Engineer: The target is the ribosome-associated translation inhibitor RaiA from Candidatus Doudnabacteria.

Target sequence: MKIAIKGTNLQLTSSIKQYVEEKVGNLDKYLKHVIEAKVELEKDRHHHTGDVMRAEVMLVLGSKILRADASSEDIFASVDLVIPKLKEQISKFKDKRETLKRRGARSAKKKF

Starting antibody Fv: VH: QVQLQESGPGLVAPSQSLSITCTVSGFSLTDYGVNWVRQPPGKGLEWLGMISFNGKLYYNSALKSRLSISKDNSKSQVFLKMNSLHTDDTARYYCARFSYPGPAYWGQGTTLTVSS VL: DIVLTQSPASLSASVGETVTITCRASGNVYNELAWYQQKQGKSPQLLVYYASRLGDGVPSRFSGSGSGTQYSLKINSLQPEDFGSYYCQHLASNPWTFGGGTKLEIK

This is the structural model for those sequences.
């Protein structure tokens, strides 16, 4: 998949880029045909402590988008927290797609 | 358990080429990148380069013209090749997995001596 | 390339003392700074990452601090096992360079 990373109030260092590419890139194992992953990494400009580091990942699947975000004190930890949320979204997407295939097949059969 | 182990020729003549193999276990090279670091005797550490999980290559710019990193995912092996060796290339060579935010894992290293 | 300058290059201290080692970067490394301990004849071991976070199993007498171009490793109440060499490394940009090292010896 193609991975695009945007930073807001946060410098995108080579270690951050590599970590995101590893964690998000490994989602190919769970969902094939992802066109692009759009990753936004942000530091909260109004707070100095607590969960000020936010990660958001959007998986683009043609007309469908799967999205999750997470915040913590550490941008690497925020990326880690997003991954299981996206895996849950992927699981739900696969289940819904399988259900629609069965409904579509029954509908086509009824027309004939 | 994560393990990395280097193996190489030990002694090589100047102007020849080096090939060192890093064999990994406890993780897949399709999940993690591997870095190469060297340490001349009595001196500090020098980062040489890395190969990422998907095969993307990063080299220390000072050595890039002489270095080649590759891997074989099915054999769990990463290869470091260096051409045009000098006596200054005498060092202990390490392979390592740097995992943010997790712990770094290092091999024991293998010594290369470049001598006539 | 970002150059890391460690100070001091060597120091002697007694068990129970507190020491501080510094690492100055030639440009901003955005807290992408790690500290390693290397004992004679052994591989480096991670102590600190992201400037101030302790690696797994690292004693709390070790602490990292700093930002921008100035970073420090502090070792409270030195133990016999703490003697050896210490290196900083940045991971902000290619190449991921190391500092020149600090040798910590028993007085």
């Amino acid at each position: 998949m193609k991975i695009a990373i945007k930073g807001t109030n946060l410098q995108l260092t080579s270690s951050i880029k590599q970590y995101v590419e590893e964690k998000v890139g490994n989602l190919d194992k769970y969902l094939k045909h992802v066109i692009e992953a759009k990753v936004e990494l942000e530091k909260d400009r109004h707070h100095h402590t607590g969960d000020v580091m936010r990660a958001e990942v959007m998986l683009v699947l043609g007309s469908k988008i799967l999205r999750a975000d997470a915040s913590s004190e550490d941008i690497f930890a925020s990326v880690d927290l997003v991954i299981p949320k996206l895996k849950e979204q992927i699981s739900k997407f696969k289940d819904k797609r399988e259900t629609l295939k069965r409904r579509g097949a029954r509908s086509a059969k009824k027309k004939f | 358990q994560v393990q990395l182990q280097e193996s190489g020729p030990g002694l090589v003549a100047p102007s020849q080429s080096l090939s060192i193999t890093c064999t990994v276990s406890g993780f897949s090279l399709t999940d993690y990148g591997v870095n190469w670091v060297r340490q001349p005797p009595g001196k500090g550490l020098e980062w040489l380069g890395m190969i990422s999980f998907n095969g993307k290559l990063y080299y220390n710019s000072a050595l890039k013209s002489r270095l080649s990193i590759s891997k074989d995912n099915s054999k769990s092996q990463v290869f470091l090749k260096m051409n045009s060796l000098h006596t200054d290339d005498t060092a202990r060579y390490y392979c390592a997995r740097f995992s943010y935010p997790g712990p770094a894992y290092w091999g024991q290293g293998t010594t290369l001596t470049v001598s006539s | 390339d970002i150059v890391l300058t460690q100070s001091p290059a060597s120091l002697s201290a007694s068990v129970g003392e507190t020491v501080t080692i510094t690492c100055r970067a030639s440009g901003n490394v955005y807290n992408e700074l790690a500290w390693y301990q290397q004992k004679q004849g052994k591989s480096p071991q991670l102590l600190v990452y992201y400037a101030s976070r302790l690696g797994d199993g690292v004693p709390s007498r070790f602490s990292g601090s700093g930002s921008g171009t100035q970073y420090s490793l502090k070792i409270n109440s030195l133990q016999p096992e703490d003697f050896g060499s210490y290196y900083c490394q940045h991971l902000a940009s290619n190449p991921w360079t190391f500092g020149g090292g600090t040798k910590l010896e028993i007085k």

Analyst: All structures and binding outcomes here are computer predictions, not measurements.

Engineer: Numbering each chain sequentially, what does heavy Y100T do?

Analyst: It ranks better and becomes the working design. In CDR-H3, Tyr100 lies against target Ser15, Tyr19 and Phe76, with its backbone hydrogen-bonded to Tyr19. Threonine trades these for a hydrogen bond to Ser15. The ring may be an awkward fit, though the contacts alone don't explain the gain.

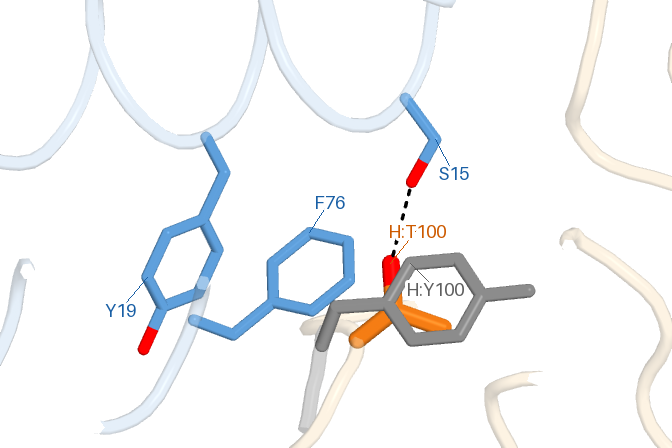
Heavy Y100T near target Ser15, Tyr19 and Phe76, with the old side chain gray, the new one orange and the target's residues blue. Each close-up shows one of several predicted models, with close polar atoms joined by dashes; the text counts only contacts that most of the models share.

Engineer: What about heavy Y32N, in CDR-H1?

Analyst: Predicted binding is about the same, so Tyr32 stays. Both side chains rest against target Glu22, and the hydrogen bond that asparagine adds to it brings no evident benefit.

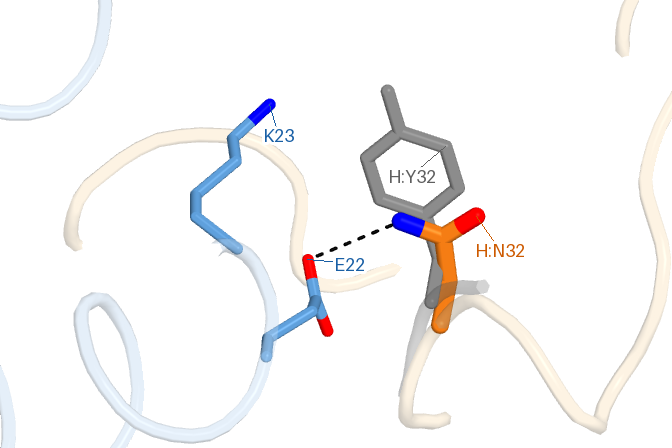
Heavy Y32N beside target Glu22 and Lys23.

Engineer: And heavy F53T, in CDR-H2?

Analyst: Predicted affinity is lower. Phe53 spreads across target Glu21, Glu22 and Gly25, whereas threonine reaches only Glu22. Nearby, heavy Thr30 and Asp31 lose hydrogen bonds to target Lys29 and Asn26. Threonine is probably too small to cover this stretch of helix, and we keep phenylalanine.

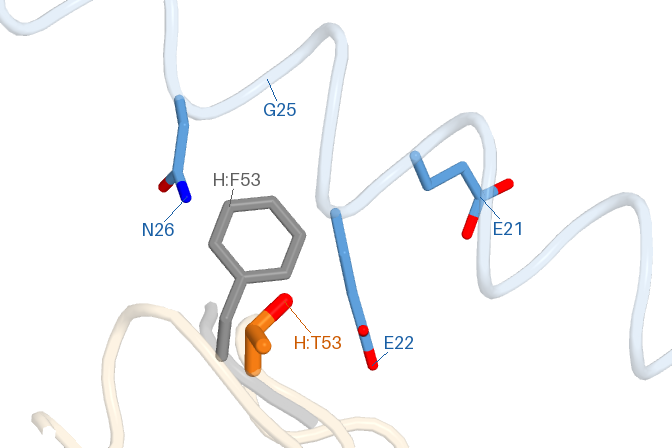
Heavy F53T with target Glu21, Glu22, Gly25 and Asn26.

Engineer: How do light Y30Q and Y49Q fare together?

Analyst: That variant ranks far worse and is dropped. In CDR-L1, Tyr30 covers target Gln11 and Thr13; glutamine stays on Gln11 and bonds to its backbone, but leaves Thr13. In the framework, replacing Tyr49 removes a hydrogen bond to target Asp74. Heavy Thr30 and light Ser93 also lose bonds, to target Lys29 and Ser14. Neither mutation can be blamed alone.

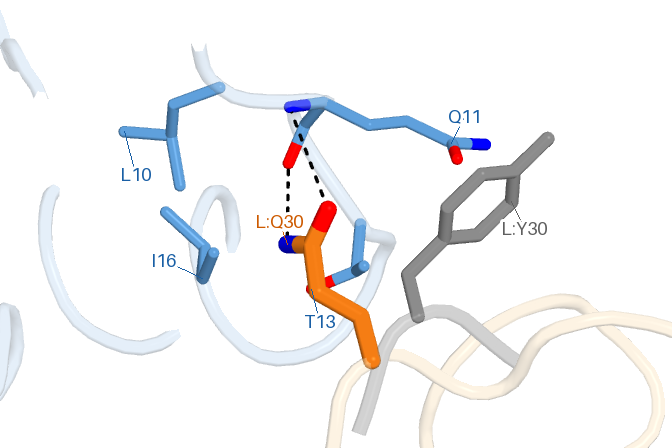
Light Y30Q near target Leu10, Gln11, Thr13 and Ile16.

Engineer: What happens with heavy D31H?

Analyst: Predicted binding weakens, so Asp31 remains. This CDR-H1 aspartate forms a salt bridge with target Lys29 and a backbone hydrogen bond to Asn26. Histidine merely touches Asn26, and heavy Thr30 lets go of Lys29 too. That suggests the lysine needs a negatively charged partner.

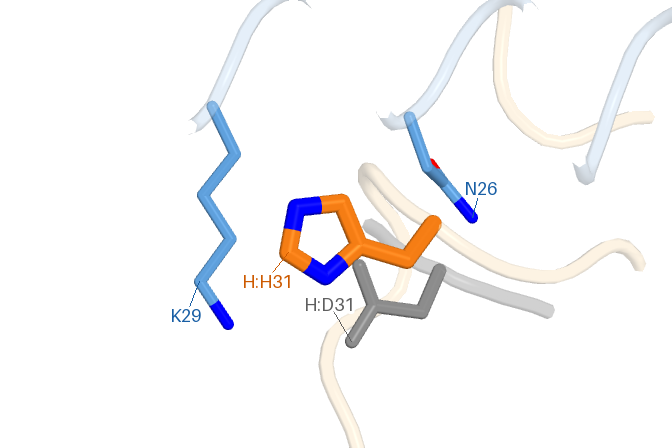
Heavy D31H facing target Asn26 and Lys29.

Engineer: Suppose we combine light Y30F and Y49K?

Analyst: The pair ranks worse and is set aside. Phenylalanine preserves the ring's contacts with target Gln11 and Thr13, but Lys49 finds no stable partner, despite having a charge that could suit target Asp74. The lost Tyr49 hydrogen bond is the likelier cause, although this variant doesn't isolate it.

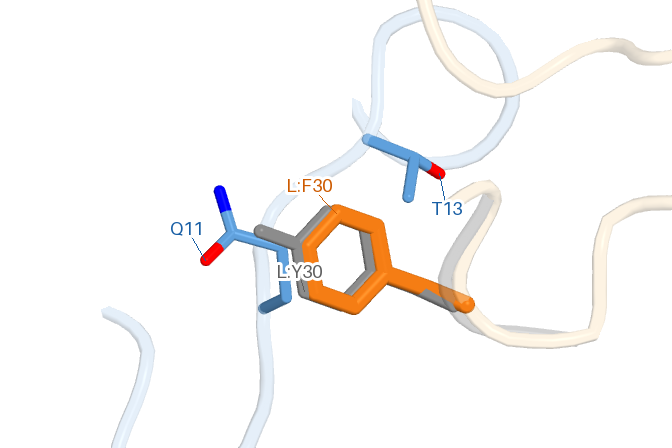
Light Y30F alongside target Gln11 and Thr13.

Engineer: What about heavy F53R with light N94Y?

Analyst: Predicted affinity rises, and both enter the working design. Arg53 keeps the phenylalanine's coverage of target Glu21, Glu22 and Gly25, and adds salt bridges to Glu21 and Asp28. A long, positive side chain plausibly suits that acidic patch. In CDR-L3, Tyr94 settles against target Ser14, which asparagine only grazes. The gain comes despite heavy Asp31 and Gly33 losing backbone bonds to the target, and either mutation could be responsible.

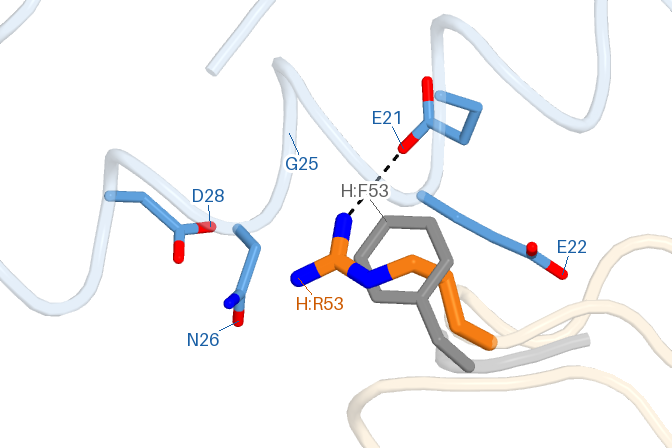
Heavy F53R among target Glu21, Glu22, Gly25, Asn26 and Asp28.

Engineer: How does light E32N compare?

Analyst: It ranks worse, and Glu32 stays in CDR-L1. Both residues hydrogen-bond to target Thr13 and Ser15, but the shorter asparagine no longer fits snugly against Ser15, and heavy Thr100 loses touch with target Phe76. Glutamate's reach may matter, as may its charge, since these residues lie at the start of a helix, where negative groups are often favorable.

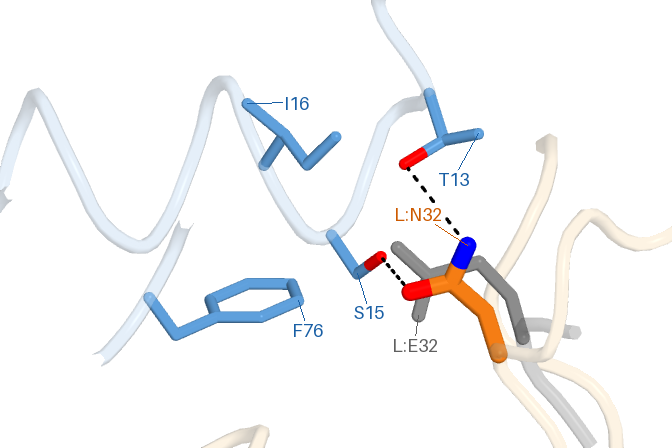
Light E32N with target Thr13, Ser15, Ile16 and Phe76.

Engineer: And heavy N54S, in CDR-H2?

Analyst: The ranking holds level, so we retain Asn54. Serine makes a hydrogen bond to target Glu21 just as asparagine does, so either small donor seems to serve.

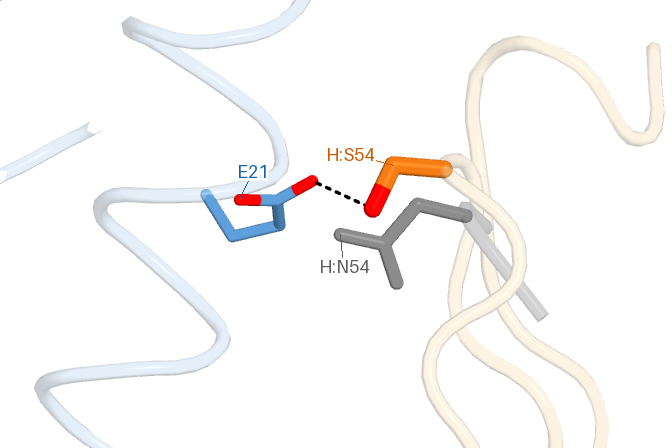
Heavy N54S next to target Glu21.

Engineer: Back in CDR-H3, what does heavy T100K do?

Analyst: Predicted binding is stronger, and Lys100 joins the working design. Threonine at this stage rests on target Phe76, while lysine only brushes Tyr19, so direct contact doesn't explain it. Elsewhere, heavy Gly33 regains its backbone bond to target Glu22, heavy Met50 meets Gln18, and light Tyr49 bonds to Asp74, though light Tyr30 leaves Thr13. The benefit may lie in how the surrounding interface settles.

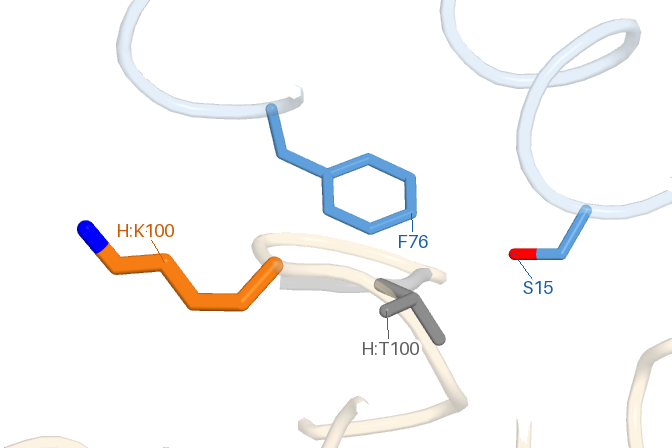
Heavy T100K near target Ser15 and Phe76.

Engineer: What comes of heavy T30W plus light Y49H?

Analyst: Lower predicted affinity, so neither is kept. Heavy Thr30 in CDR-H1 hydrogen-bonds to target Lys29, and light Tyr49 to Asp74; neither replacement holds a lasting contact. Heavy Arg53 also loses its salt bridge to Glu21. Heavy Lys100 gains contact with target Tyr19 and Phe76, apparently too little to compensate. Both hydroxyls may be useful, but their effects are mixed here.

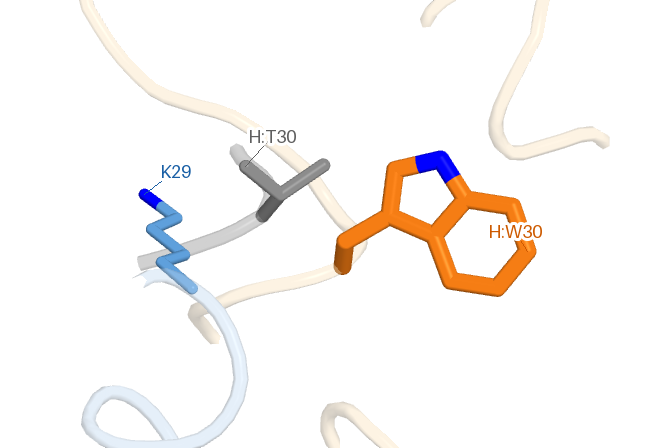
Heavy T30W beside target Lys29.

Engineer: And heavy Y32N paired with heavy S52D?

Analyst: It ranks about even, leaving the working design unchanged. Asn32 swaps the ring's contact with target Glu22 for a hydrogen bond. Position 52 in CDR-H2 hardly reaches target Gln18 as serine or aspartate. Heavy Tyr58 and light Tyr94 gain bonds to Gln18 while heavy Arg53 loses one to the Gly25 backbone, with no net advantage.

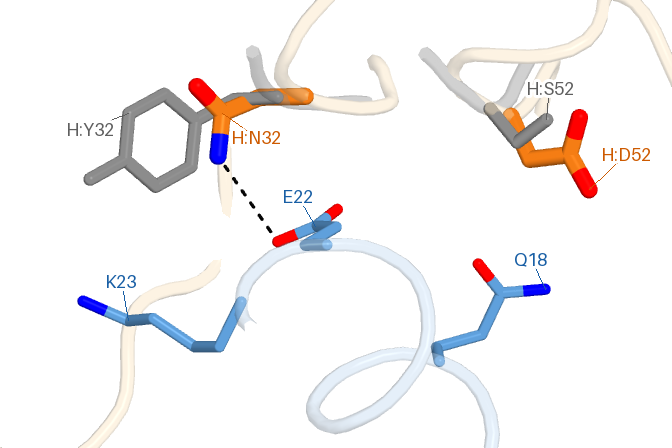
Heavy Y32N and S52D with target Gln18, Glu22 and Lys23.

Engineer: How about heavy Y32R with light L91S?

Analyst: Predicted binding is weaker, and both are discarded. Arg32 forms a salt bridge with target Glu22 but also approaches Lys23, where repulsion could offset it. In CDR-L3, Ser91 preserves leucine's backbone bonds to target Ser14 and Ser15, though the smaller side chain might support the loop less well. Contacts with target Asn26, Gln18 and Asp74 slip elsewhere. The cost could come from either mutation.

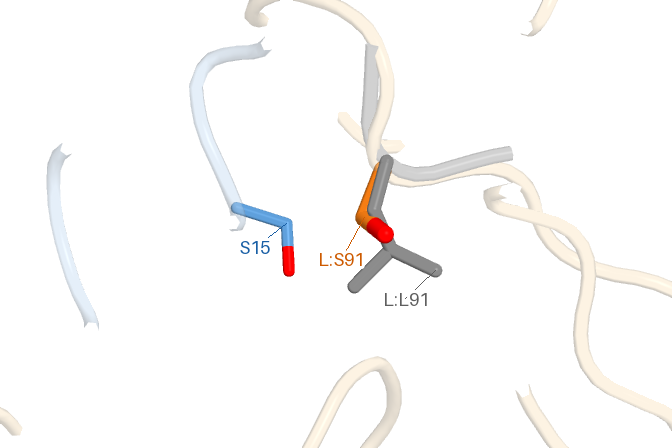
Light L91S near target Ser15.

Engineer: What does heavy S52G do alone?

Analyst: The ranking hardly moves, and Ser52 stays. Glycine, like serine, only skims target Gln18, so this side chain appears to contribute little.

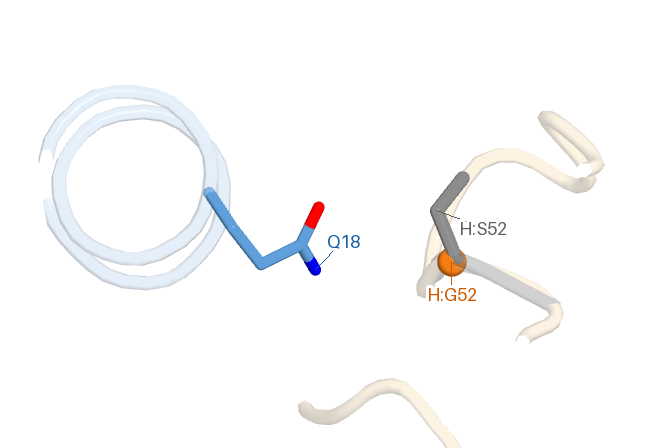
Heavy S52G beside target Gln18.

Engineer: And heavy G33A together with heavy F98W?

Analyst: Predicted affinity is essentially unchanged, so neither carries forward. In CDR-H1, Ala33 keeps glycine's backbone bond to target Glu22. In CDR-H3, Trp98 reaches target Ser15 and Gln18, where phenylalanine has no consistent contact. Touching more surface doesn't by itself improve the ranking.

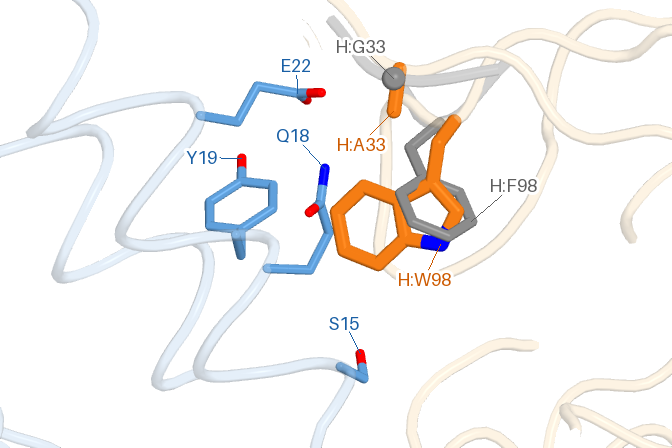
Heavy G33A and F98W with target Ser15, Gln18, Tyr19 and Glu22.

Engineer: What about light Y30S?

Analyst: It ranks much the same, and we stay with tyrosine. Both residues lie against target Gln11, so the ring seems dispensable in this design. That lends some support to light Tyr49 being the costlier loss in the earlier pairs, although the background has since changed.

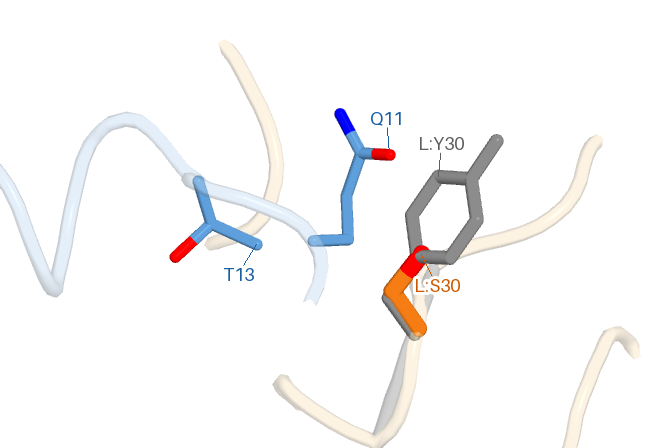
Light Y30S near target Gln11 and Thr13.

Engineer: How do heavy Y32H and R53H fare?

Analyst: Predicted binding is comparable, so the working design stands. His32 has less contact with target Glu22 than tyrosine does. His53 gives up the salt bridges to Glu21 and Asp28, but lies against Glu21 and Glu22 and bonds to the Glu21 backbone. Heavy Lys100 also gains contact with target Tyr19 and Phe76. Those salt bridges look replaceable, at least in this pairing.

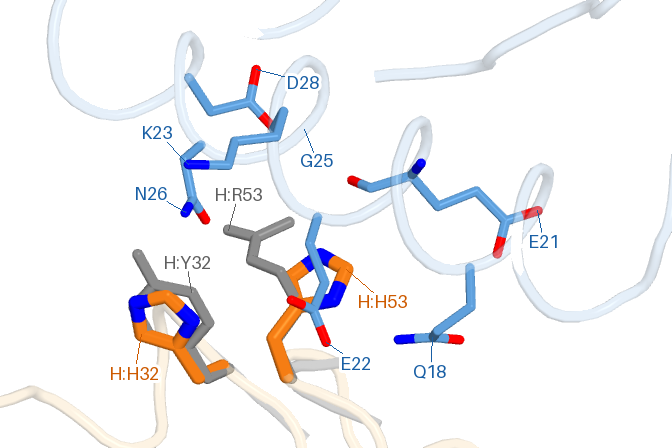
Heavy R53H and Y32H with target Glu21, Glu22, Lys23, Gly25 and Asp28.

Engineer: And light Y94H?

Analyst: There is no clear change in rank, and Tyr94 remains. Histidine makes only slight contact with target Ser14, while heavy Lys100 picks up Phe76. Close contact from light position 94 seems unnecessary, which hints, without proving it, that heavy F53R supplies the gain in their joint variant.

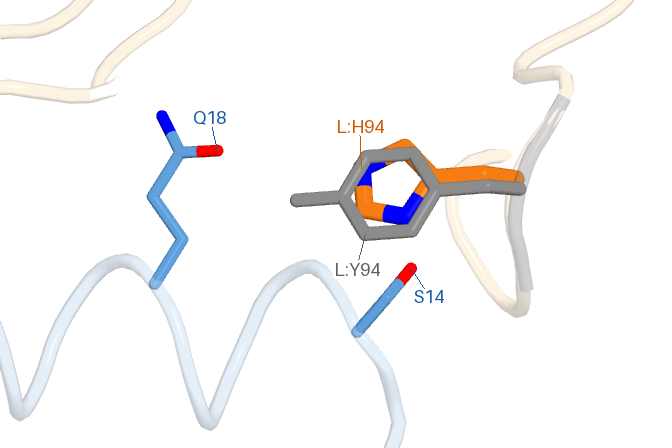
Light Y94H beside target Ser14 and Gln18.

Engineer: Which design is best overall?

Analyst: The one carrying heavy F53R, heavy Y100K by way of threonine, and light N94Y. It ranks far better than the start, and its interface is predicted with confidence.

Final sequence: VH: QVQLQESGPGLVAPSQSLSITCTVSGFSLTDYGVNWVRQPPGKGLEWLGMISRNGKLYYNSALKSRLSISKDNSKSQVFLKMNSLHTDDTARYYCARFSKPGPAYWGQGTTLTVSS VL: DIVLTQSPASLSASVGETVTITCRASGNVYNELAWYQQKQGKSPQLLVYYASRLGDGVPSRFSGSGSGTQYSLKINSLQPEDFGSYYCQHLASYPWTFGGGTKLEIK

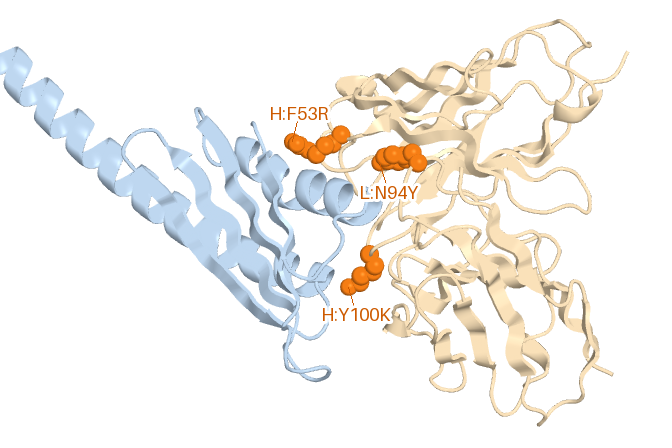
The whole final complex, with the target pale blue, the binder pale orange and side chains that differ from the start as orange spheres.

Engineer: So what does this target want from a binder?

Analyst: The predictions favor a polar grip along the helix running from target Ser14 to Lys29. At its start, light Glu32 bonds to Thr13 and Ser15 and does better than asparagine, while the backbone of light residues 91 to 93 and the Trp96 side chain hold Ser14 and Ser15. At its far end, Lys29 favors an acid at heavy 31, probably helped by the hydroxyl of heavy Thr30.

Between them, heavy 53 appears to need enough size to lie along target Glu21 and Glu22, with arginine also reaching Asp28, and a small hydrogen-bond donor serves at heavy 54. Off this helix, light Arg53 pairs with target Glu73 and Asp74, and heavy Pro101 and light Tyr50 cover Phe76. At heavy 100, lysine is favored over threonine and threonine over tyrosine, for reasons the contacts leave unclear.

Light 30, light 94 and heavy 52 tolerate the single swaps tried. The predictions argue against shrinking heavy 53 to threonine or giving up the acids at heavy 31 and light 32. More tentatively, since the evidence comes from paired mutations, they discourage arginine at heavy 32 beside target Lys23, and replacing light Tyr49, whose hydroxyl reaches target Asp74.